Designing a small helical binder for a ribosomal protein of the eL8/eL30 family

This site poses a problem of mixed chemistry: leucines, an alanine and a phenylalanine lie among lysines, an arginine and a pair of aspartates. A binder has to cover the nonpolar surface while accommodating the charges beside it. The target is a ribosomal protein eL8/eL30/eS12/Gadd45 domain-containing protein from Bacilli, and the binder is a 93-residue miniprotein that meets it with its first and third helices. All structures and effects described here come from a prediction model, not from measurement.

Target sequence: MNTNKWMSLLGLANRARKITSGEELAVKEIRNGKAKLILLSADASANTAKKVTDKCKSYRVPYKIVENREVLGNAIGKEARVVVAILDDGFAKKLLTLLD

Starting binder: PSPKDQALRLFLRITRPGVTKRQVNRVDRRAKALFAEVKRILARKKRELKAAKAAGDRRKTARAQGAVDELEGTLEGLEIVFGKVKKWRKRNA

Predicted complex (target, then binder):
């Protein structure tokens, strides 16, 4: 799988321990103000997508949709991941730019 | 250590609680030097990528593209470090 610039940067954020993954953990970080950006796979279930995006909207956390769970997981050197939260403003700002 | 590892170390140093002005200045100097070095490496890798594409060498093309993507991500990471330095200095002016 080819590495894109945003995937490389997300990998660095993961090594810096500024990433968490999973619906429950992401929602927790949204609620406590630590989540600065949410990445959601396009193939997320309707229930997961609604729950996560509703929380993002309620807490004014930006989110971006990426192609599928395999792309998202591979960006952090893992298997498939449906939801990833970025916990640092600097990484979040750069990732938002790269994903526009 | 790789440029990505070096960028990670600088990020971790600038974001530590209690970082001193002396340490911030050192991070800034090292990040600037690394940024310049990575730009030089990136320029070489882009030339290798162009040559591999022209030669139709799919394996070399894939390797060079991967290296370019990693180096570009490293530059983005260093820009984040510069932002952290600037923010620290503003808070501690």
């Amino acid at each position: 799988m080819n590495t894109n610039k945003w995937m490389s940067l997300l990998g660095l954020a993961n090594r810096a321990r500024k990433i968490t993954s999973g619906e429950e953990l992401a929602v927790k970080e949204i609620r406590n103000g630590k989540a600065k950006l949410i990445l959601l796979s396009a193939d997320a279930s309707a229930n997961t997508a609604k729950k996560v995006t509703d929380k993002c909207k309620s807490y004014r956390v930006p989110y971006k949709i990426v192609e599928n769970r395999e792309v998202l997981g591979n960006a952090i050197g893992k298997e498939a991941r449906v939801v990833v939260a970025i916990l640092d403003d600097g990484f979040a700002k750069k990732l938002l730019t790269l994903l526009d | 250590p790789s440029p990505k590892d070096q960028a990670l170390r600088l990020f971790l140093r600038i974001t530590r609680p209690g970082v001193t002005k002396r340490q911030v200045n050192r991070v800034d100097r090292r990040a600037k030097a690394l940024f310049a070095e990575v730009k030089r490496i990136l320029a070489r890798k882009k030339r290798e990528l162009k040559a591999a594409k022209a030669a139709g060498d799919r394996r070399k093309t894939a390797r060079a593209q991967g290296a370019v993507d990693e180096l570009e991500g490293t530059l983005e990471g260093l820009e984040i470090v510069f932002g952290k330095v600037k923010k620290w200095r503003k808070r501690n002016a």

Each variant is made from, and compared with, the best design so far, which I call the parent.

Lys84→Asn, in the binder's third helix, has no appreciable predicted effect. The lysine forms a salt bridge with target Asp88, whereas the shorter, neutral asparagine finds no steady partner, and binder Phe11 also loses touch with Asp88. That bridge appears dispensable here. The parent stays as it is.

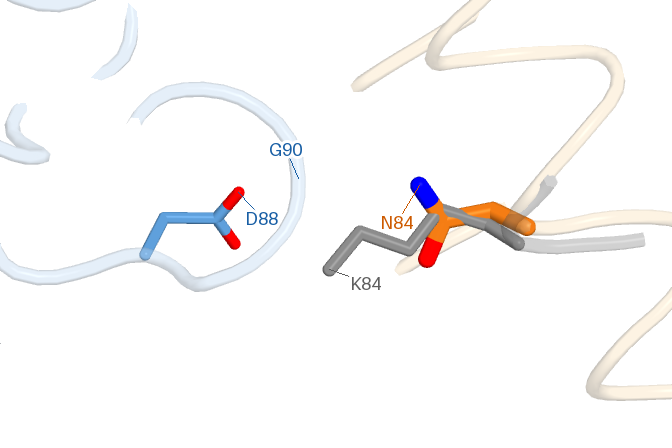
Lys84→Asn beside target Asp88 and Gly90, with the old side chain in gray, the new one in orange and target residues in blue. Here and below, any dashes link polar atoms that lie close in one sampled model; the text counts only contacts that most of the models share.

Leu8→Met/Glu72→Trp scores below the parent and is dropped. In the first helix, Leu8 rests against target Leu12, Arg15 and Ala16, and methionine keeps only the latter two. In the third helix, Trp72 retains the glutamate's contact with target Lys5 and adds Leu98, but binder Glu76 loses target Leu9. Poorer coverage of the two leucines, Leu9 and Leu12, may be the cost, though neither edit can be blamed alone.

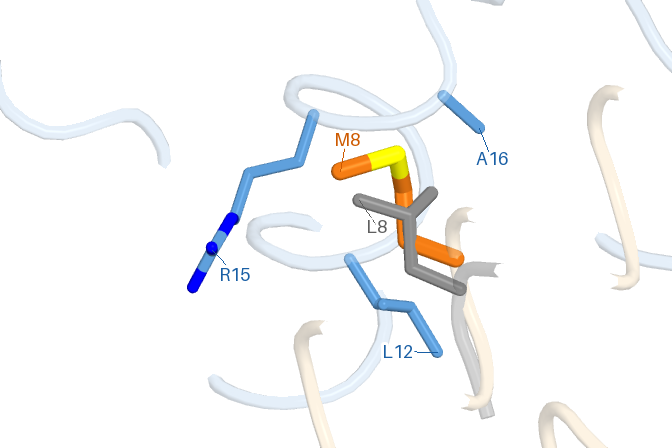
Leu8→Met with target Leu12, Arg15 and Ala16.

Ile80→Phe is predicted to destabilize the complex severely. Ile80, in the third helix, nestles against target Gly90, Phe91 and Lys94, and with phenylalanine the model cannot place the binder reliably. The likely explanation is that a rigid ring is too large for a spot so close to the target's backbone. Isoleucine stays.

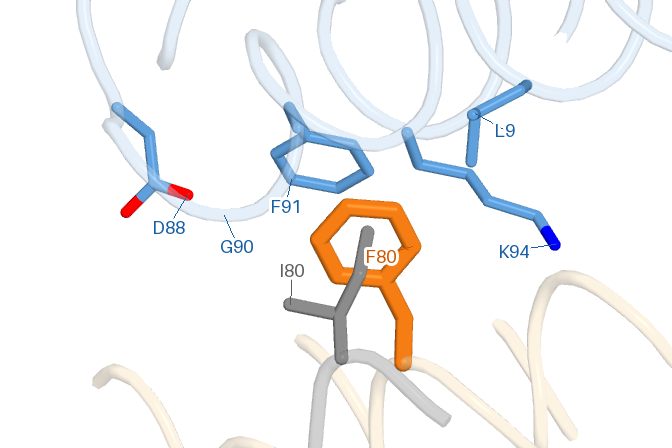
Ile80→Phe among target Leu9, Asp88, Gly90, Phe91 and Lys94.

For Leu12→Phe/Glu76→Gln, the predicted effect is negative. The binder's Phe12 sits more firmly on target Ala16 than its leucine did. Glu76, however, lies across target Lys5, Leu9 and Leu98 and forms salt bridges with Lys5 and Lys94, while glutamine only grazes Leu9, Lys94 and Leu98. Giving up both charge pairing and close packing could explain the result, but the phenylalanine may contribute. Neither edit is kept.

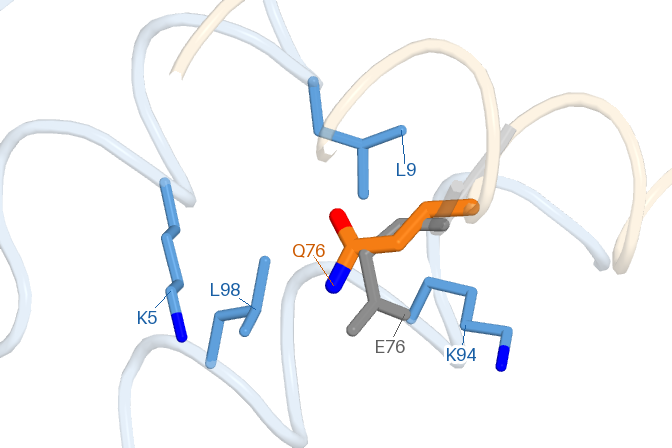
Glu76→Gln with target Lys5, Leu9, Lys94 and Leu98.

Pro1→Ser/Glu76→Met scores above the parent. Binder residue 1 is in a loop and has no lasting target contact in either form. Met76 gives up both salt bridges, as glutamine did, but stays packed against target Lys5, Leu9 and Leu98. A flexible, nonpolar chain plausibly suits those leucines better than a carboxylate, which is costly to remove from water. That makes methionine the likelier cause, although it is not tested alone. Both edits go into the new parent.

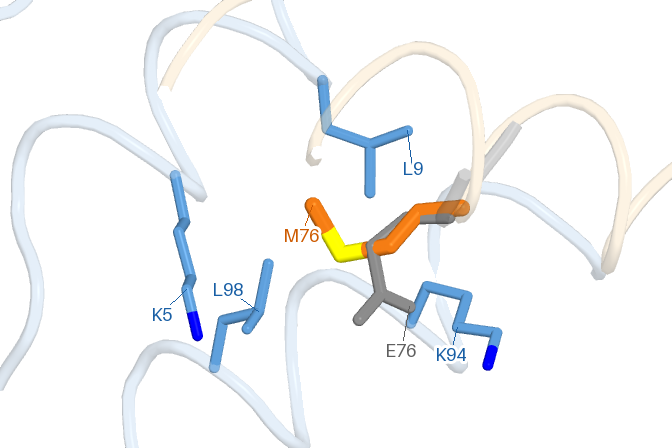
Glu76→Met with target Lys5, Leu9, Lys94 and Leu98.

With Leu8→Asp/Asp69→Ser, the score falls far below the parent's. Binder Leu8 had covered target Leu12, Arg15 and Ala16, and Asp69, in the third helix, had a backbone hydrogen bond with target Ser8. The variant has no dependable binding geometry to inspect. I suspect the charge placed against nonpolar surface, but the two edits are not separated, and both are discarded.

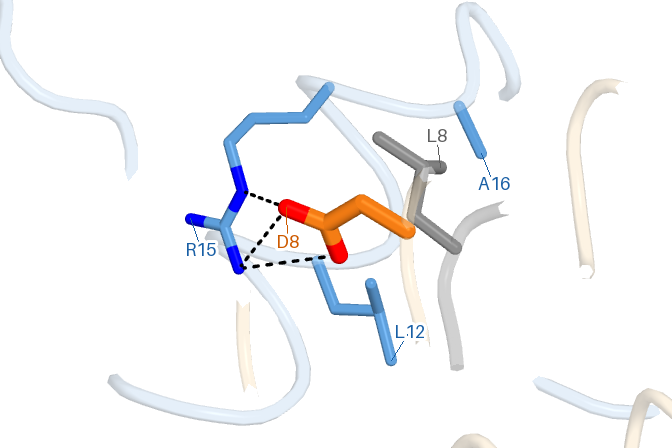
Leu8→Asp with target Leu12, Arg15 and Ala16.

Asp5→Tyr is predicted to destabilize the complex. This first-helix aspartate forms a salt bridge with target Arg15. Tyrosine merely brushes the arginine, and binder Leu8 slips off target Leu12. A ring can stack on an arginine, but here it seems a poor substitute for the opposite charge, so Asp5 remains.

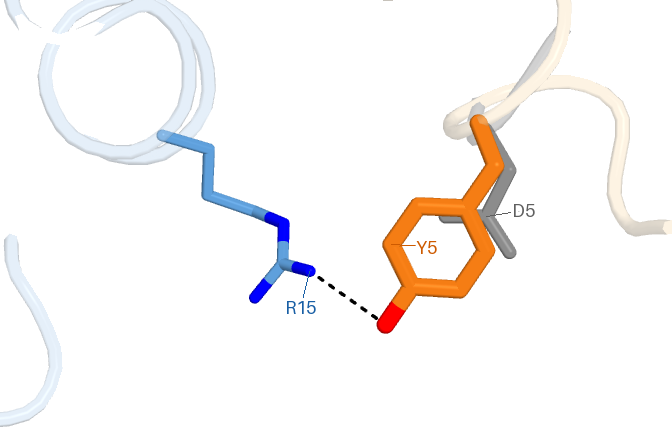
Asp5→Tyr next to target Arg15.

Gly77→Ile scores about level with the parent. In the third helix, glycine only skims target Leu9 and Leu12, while isoleucine makes real contact with Leu12 and Phe91. Meanwhile binder Leu8 loses target Leu12 and Ala16, and binder Glu72 no longer lies against target Lys5. The new packing seems to be paid for elsewhere, and the edit is not carried forward.

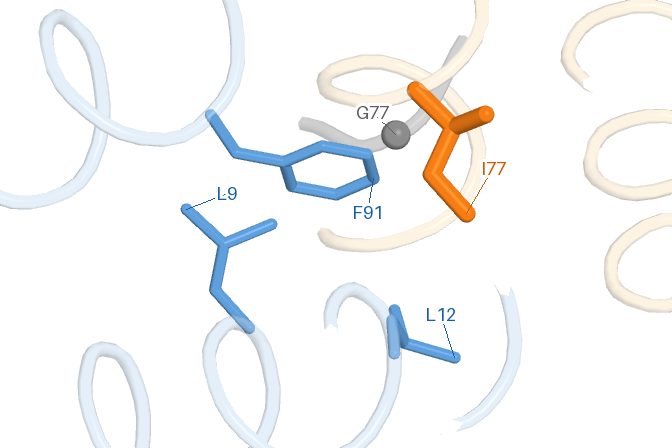
Gly77→Ile near target Leu9, Leu12 and Phe91.

Lys87→Gln leaves the predicted stability essentially unchanged. The salt bridge from this third-helix lysine to target Asp89 dwindles to a faint touch. As with binder Lys84, the ion pair seems to add little, perhaps because water competes well for charges at the edge of an interface. The parent keeps its lysine.

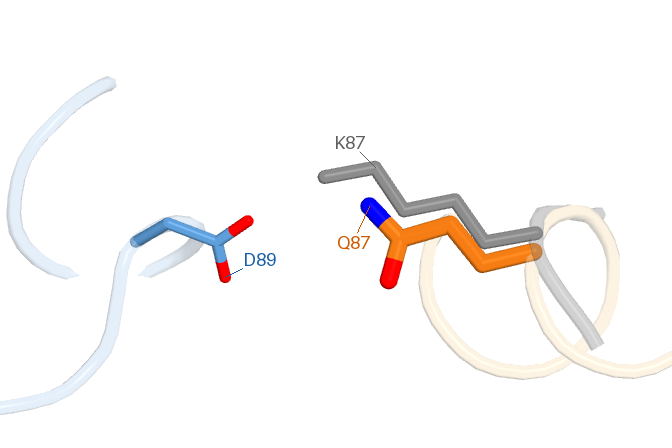
Lys87→Gln next to target Asp89.

The predicted effect of Glu79→Lys is strongly negative. Glu79, in the third helix, both lies along target Lys94 and forms a salt bridge with it, and the replacement hardly reaches that residue. Turning attraction into repulsion is the natural explanation, although a reversal cannot tell us what simply removing the charge would cost. Glu79 is retained.

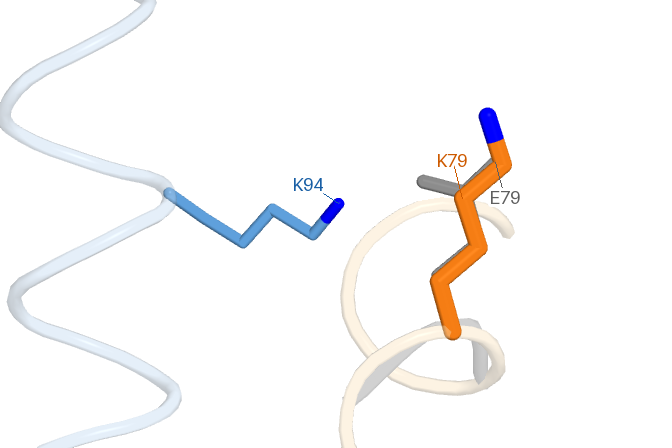
Glu79→Lys next to target Lys94.

Leu8→Phe scores far below the parent and is rejected. The ring still meets target Arg15 and Ala16 but loses Leu12, just as methionine did. One missing contact hardly explains so large a drop. Still, since both replacements are nonpolar, leucine's branched shape probably matters as well as its hydrophobicity.

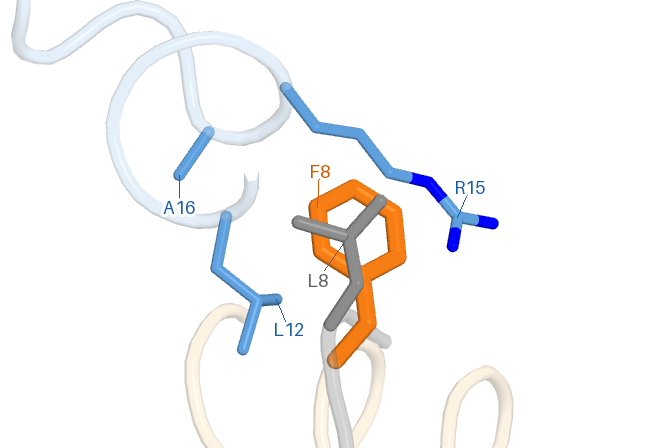
Leu8→Phe with target Leu12, Arg15 and Ala16.

For Phe11→Leu, the model predicts a less stable complex. This first-helix ring spans target Ala16, Lys18, Asp88 and Phe91, and leucine reaches only Phe91. Binder Lys84 and Lys87 also lose the salt bridges that both make to target Asp89 in this parent. The broad ring may help seat this end of the interface, and it stays.

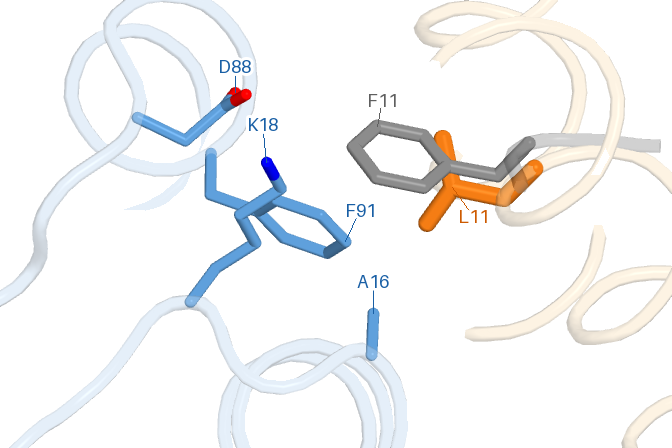
Phe11→Leu among target Ala16, Lys18, Asp88 and Phe91.

Lys60→Arg makes no real difference to the prediction. Neither side chain holds a contact with the target from this part of the third helix, and the charge is conserved, so little would be expected. The parent is unchanged.

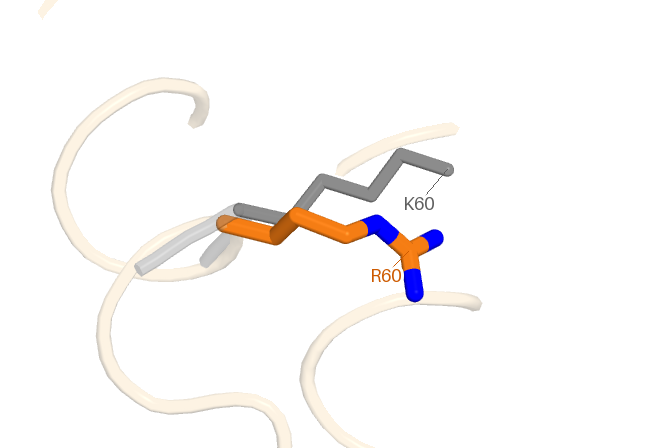
Lys60→Arg, with no target residue close enough to be drawn.

Glu72→Lys has a negative predicted effect. In the current parent, binder Glu72 rests against target Lys5 and forms a salt bridge with it. Lysine keeps the contact but brings two positive charges together, which probably accounts for the loss. The glutamate is kept.

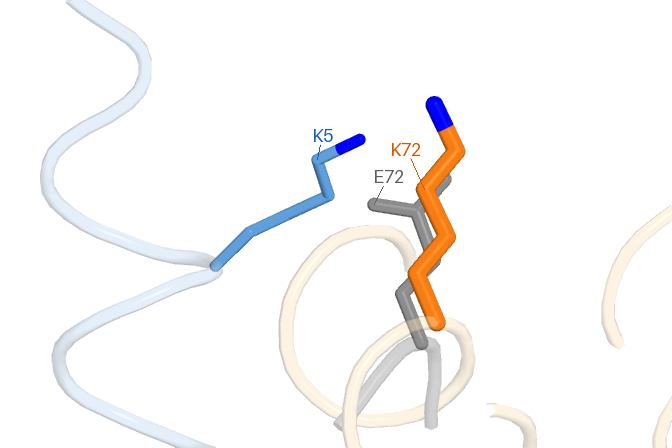
Glu72→Lys next to target Lys5.

Gly73→Thr is predicted to stabilize the complex. Glycine, in the third helix, has only glancing contact with target Ser8, Leu9 and Leu12, whereas threonine settles against Ser8 and Leu12. Its hydroxyl and methyl groups are a reasonable match for one polar and one nonpolar neighbor, and it likely fills a small gap. Binder Glu72 and Met76 stop packing against target Lys5, though Glu72 keeps its salt bridge. This variant becomes the parent.

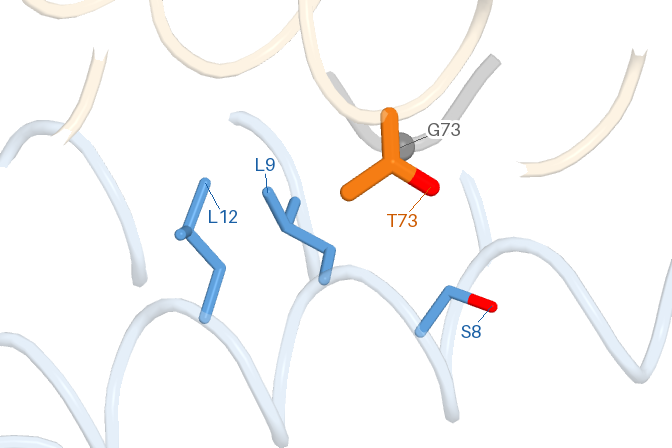
Gly73→Thr with target Ser8, Leu9 and Leu12.

Gly77→Asp drops far below the new parent and is discarded. The binder's glycine lightly touches target Leu12, and with aspartate the model finds no convincing arrangement of the complex. Since the larger isoleucine was tolerated in the previous parent, the trouble is more likely a charge facing nonpolar surface than size alone.

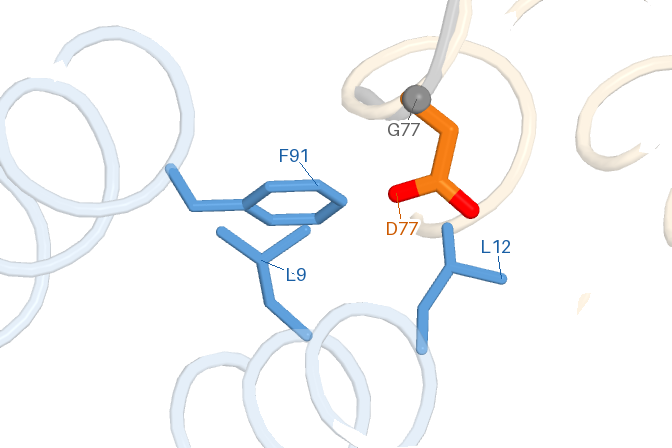
Gly77→Asp, laid onto the earlier design's pose, near target Leu9, Leu12 and Phe91.

Phe11→Ser/Lys84→Asn has a large negative predicted effect, and neither edit is kept. Serine retains only faint contact with target Ala16 and Phe91, and Asn84 gives up the salt bridges to target Asp88 and Asp89. Binder Lys87 loses its bridge too, and a new hydrogen bond from binder Thr15 to target Lys18 does not make up the difference. Asn84 alone was harmless in the starting design, which points toward the missing ring, though the edits may compound each other.

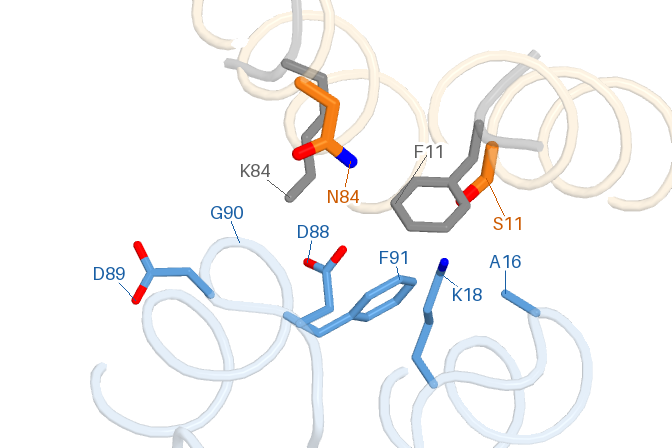
Phe11→Ser/Lys84→Asn with target Ala16, Lys18, Asp88, Asp89 and Phe91.

Phe11→Leu/Leu12→Asp scores roughly even with the parent, which therefore stands. Leu11 again holds only target Phe91, and the binder's Asp12 loses the leucine's slight contact with target Ala16. The bridge from binder Glu72 to target Lys5 also goes, as does the contact of Met76 with target Leu98. These losses do not explain why Leu11 is tolerated now when it was unfavorable alone. Either Asp12 or the Thr73 now in the parent could be responsible.

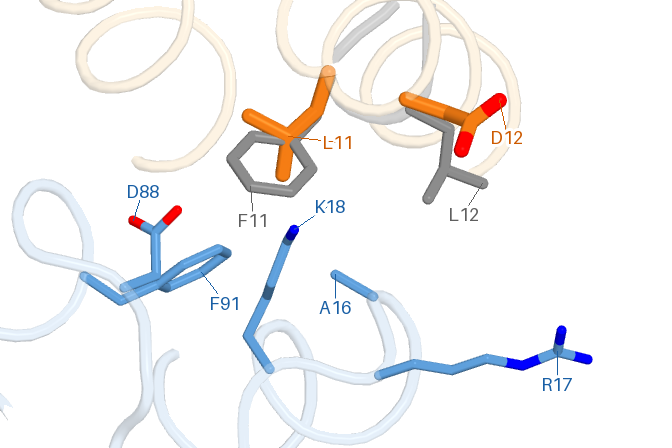
Phe11→Leu/Leu12→Asp with target Ala16, Arg17, Lys18, Asp88 and Phe91.

The best design overall carries Pro1→Ser/Gly73→Thr/Glu76→Met. It scores far above the starting binder, and its interface is predicted with confidence.

Final binder: SSPKDQALRLFLRITRPGVTKRQVNRVDRRAKALFAEVKRILARKKRELKAAKAAGDRRKTARAQGAVDELETTLMGLEIVFGKVKKWRKRNA

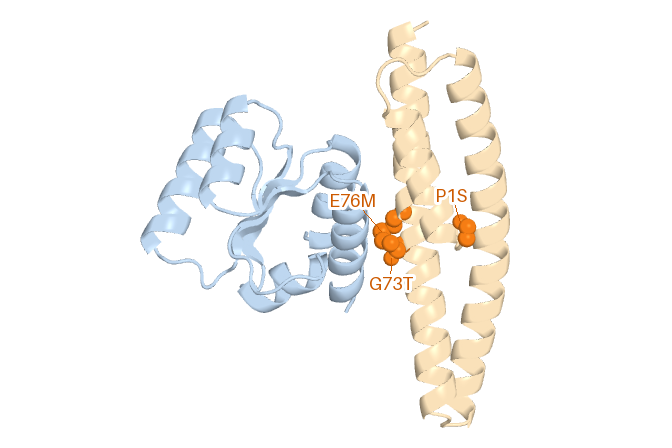
The whole final complex, with the target in pale blue, the binder in pale orange and the side chains that differ from the start as orange spheres.

The predictions favor a closely fitted, mostly nonpolar center. They prefer binder Leu8 over target Leu12, Arg15 and Ala16, and Ile80 against target Gly90, Phe91 and Lys94, with phenylalanine poorly tolerated at both positions. Binder position 11 does best with a large hydrophobe facing target Phe91, and phenylalanine is the safer choice there. A small threonine suits binder position 73, against target Ser8 and Leu12, and methionine appears to suit position 76, over target Leu9 and Leu98.

Around that center, the model favors acids at binder positions 5, 72 and 79, paired with target Arg15, Lys5 and Lys94 respectively. Binder Lys84 and Lys87, facing the target's aspartates, look individually replaceable. The things to avoid are positive charge at binder positions 72 and 79, aspartate at 77 and probably at 8, and added bulk that gains one contact by displacing others.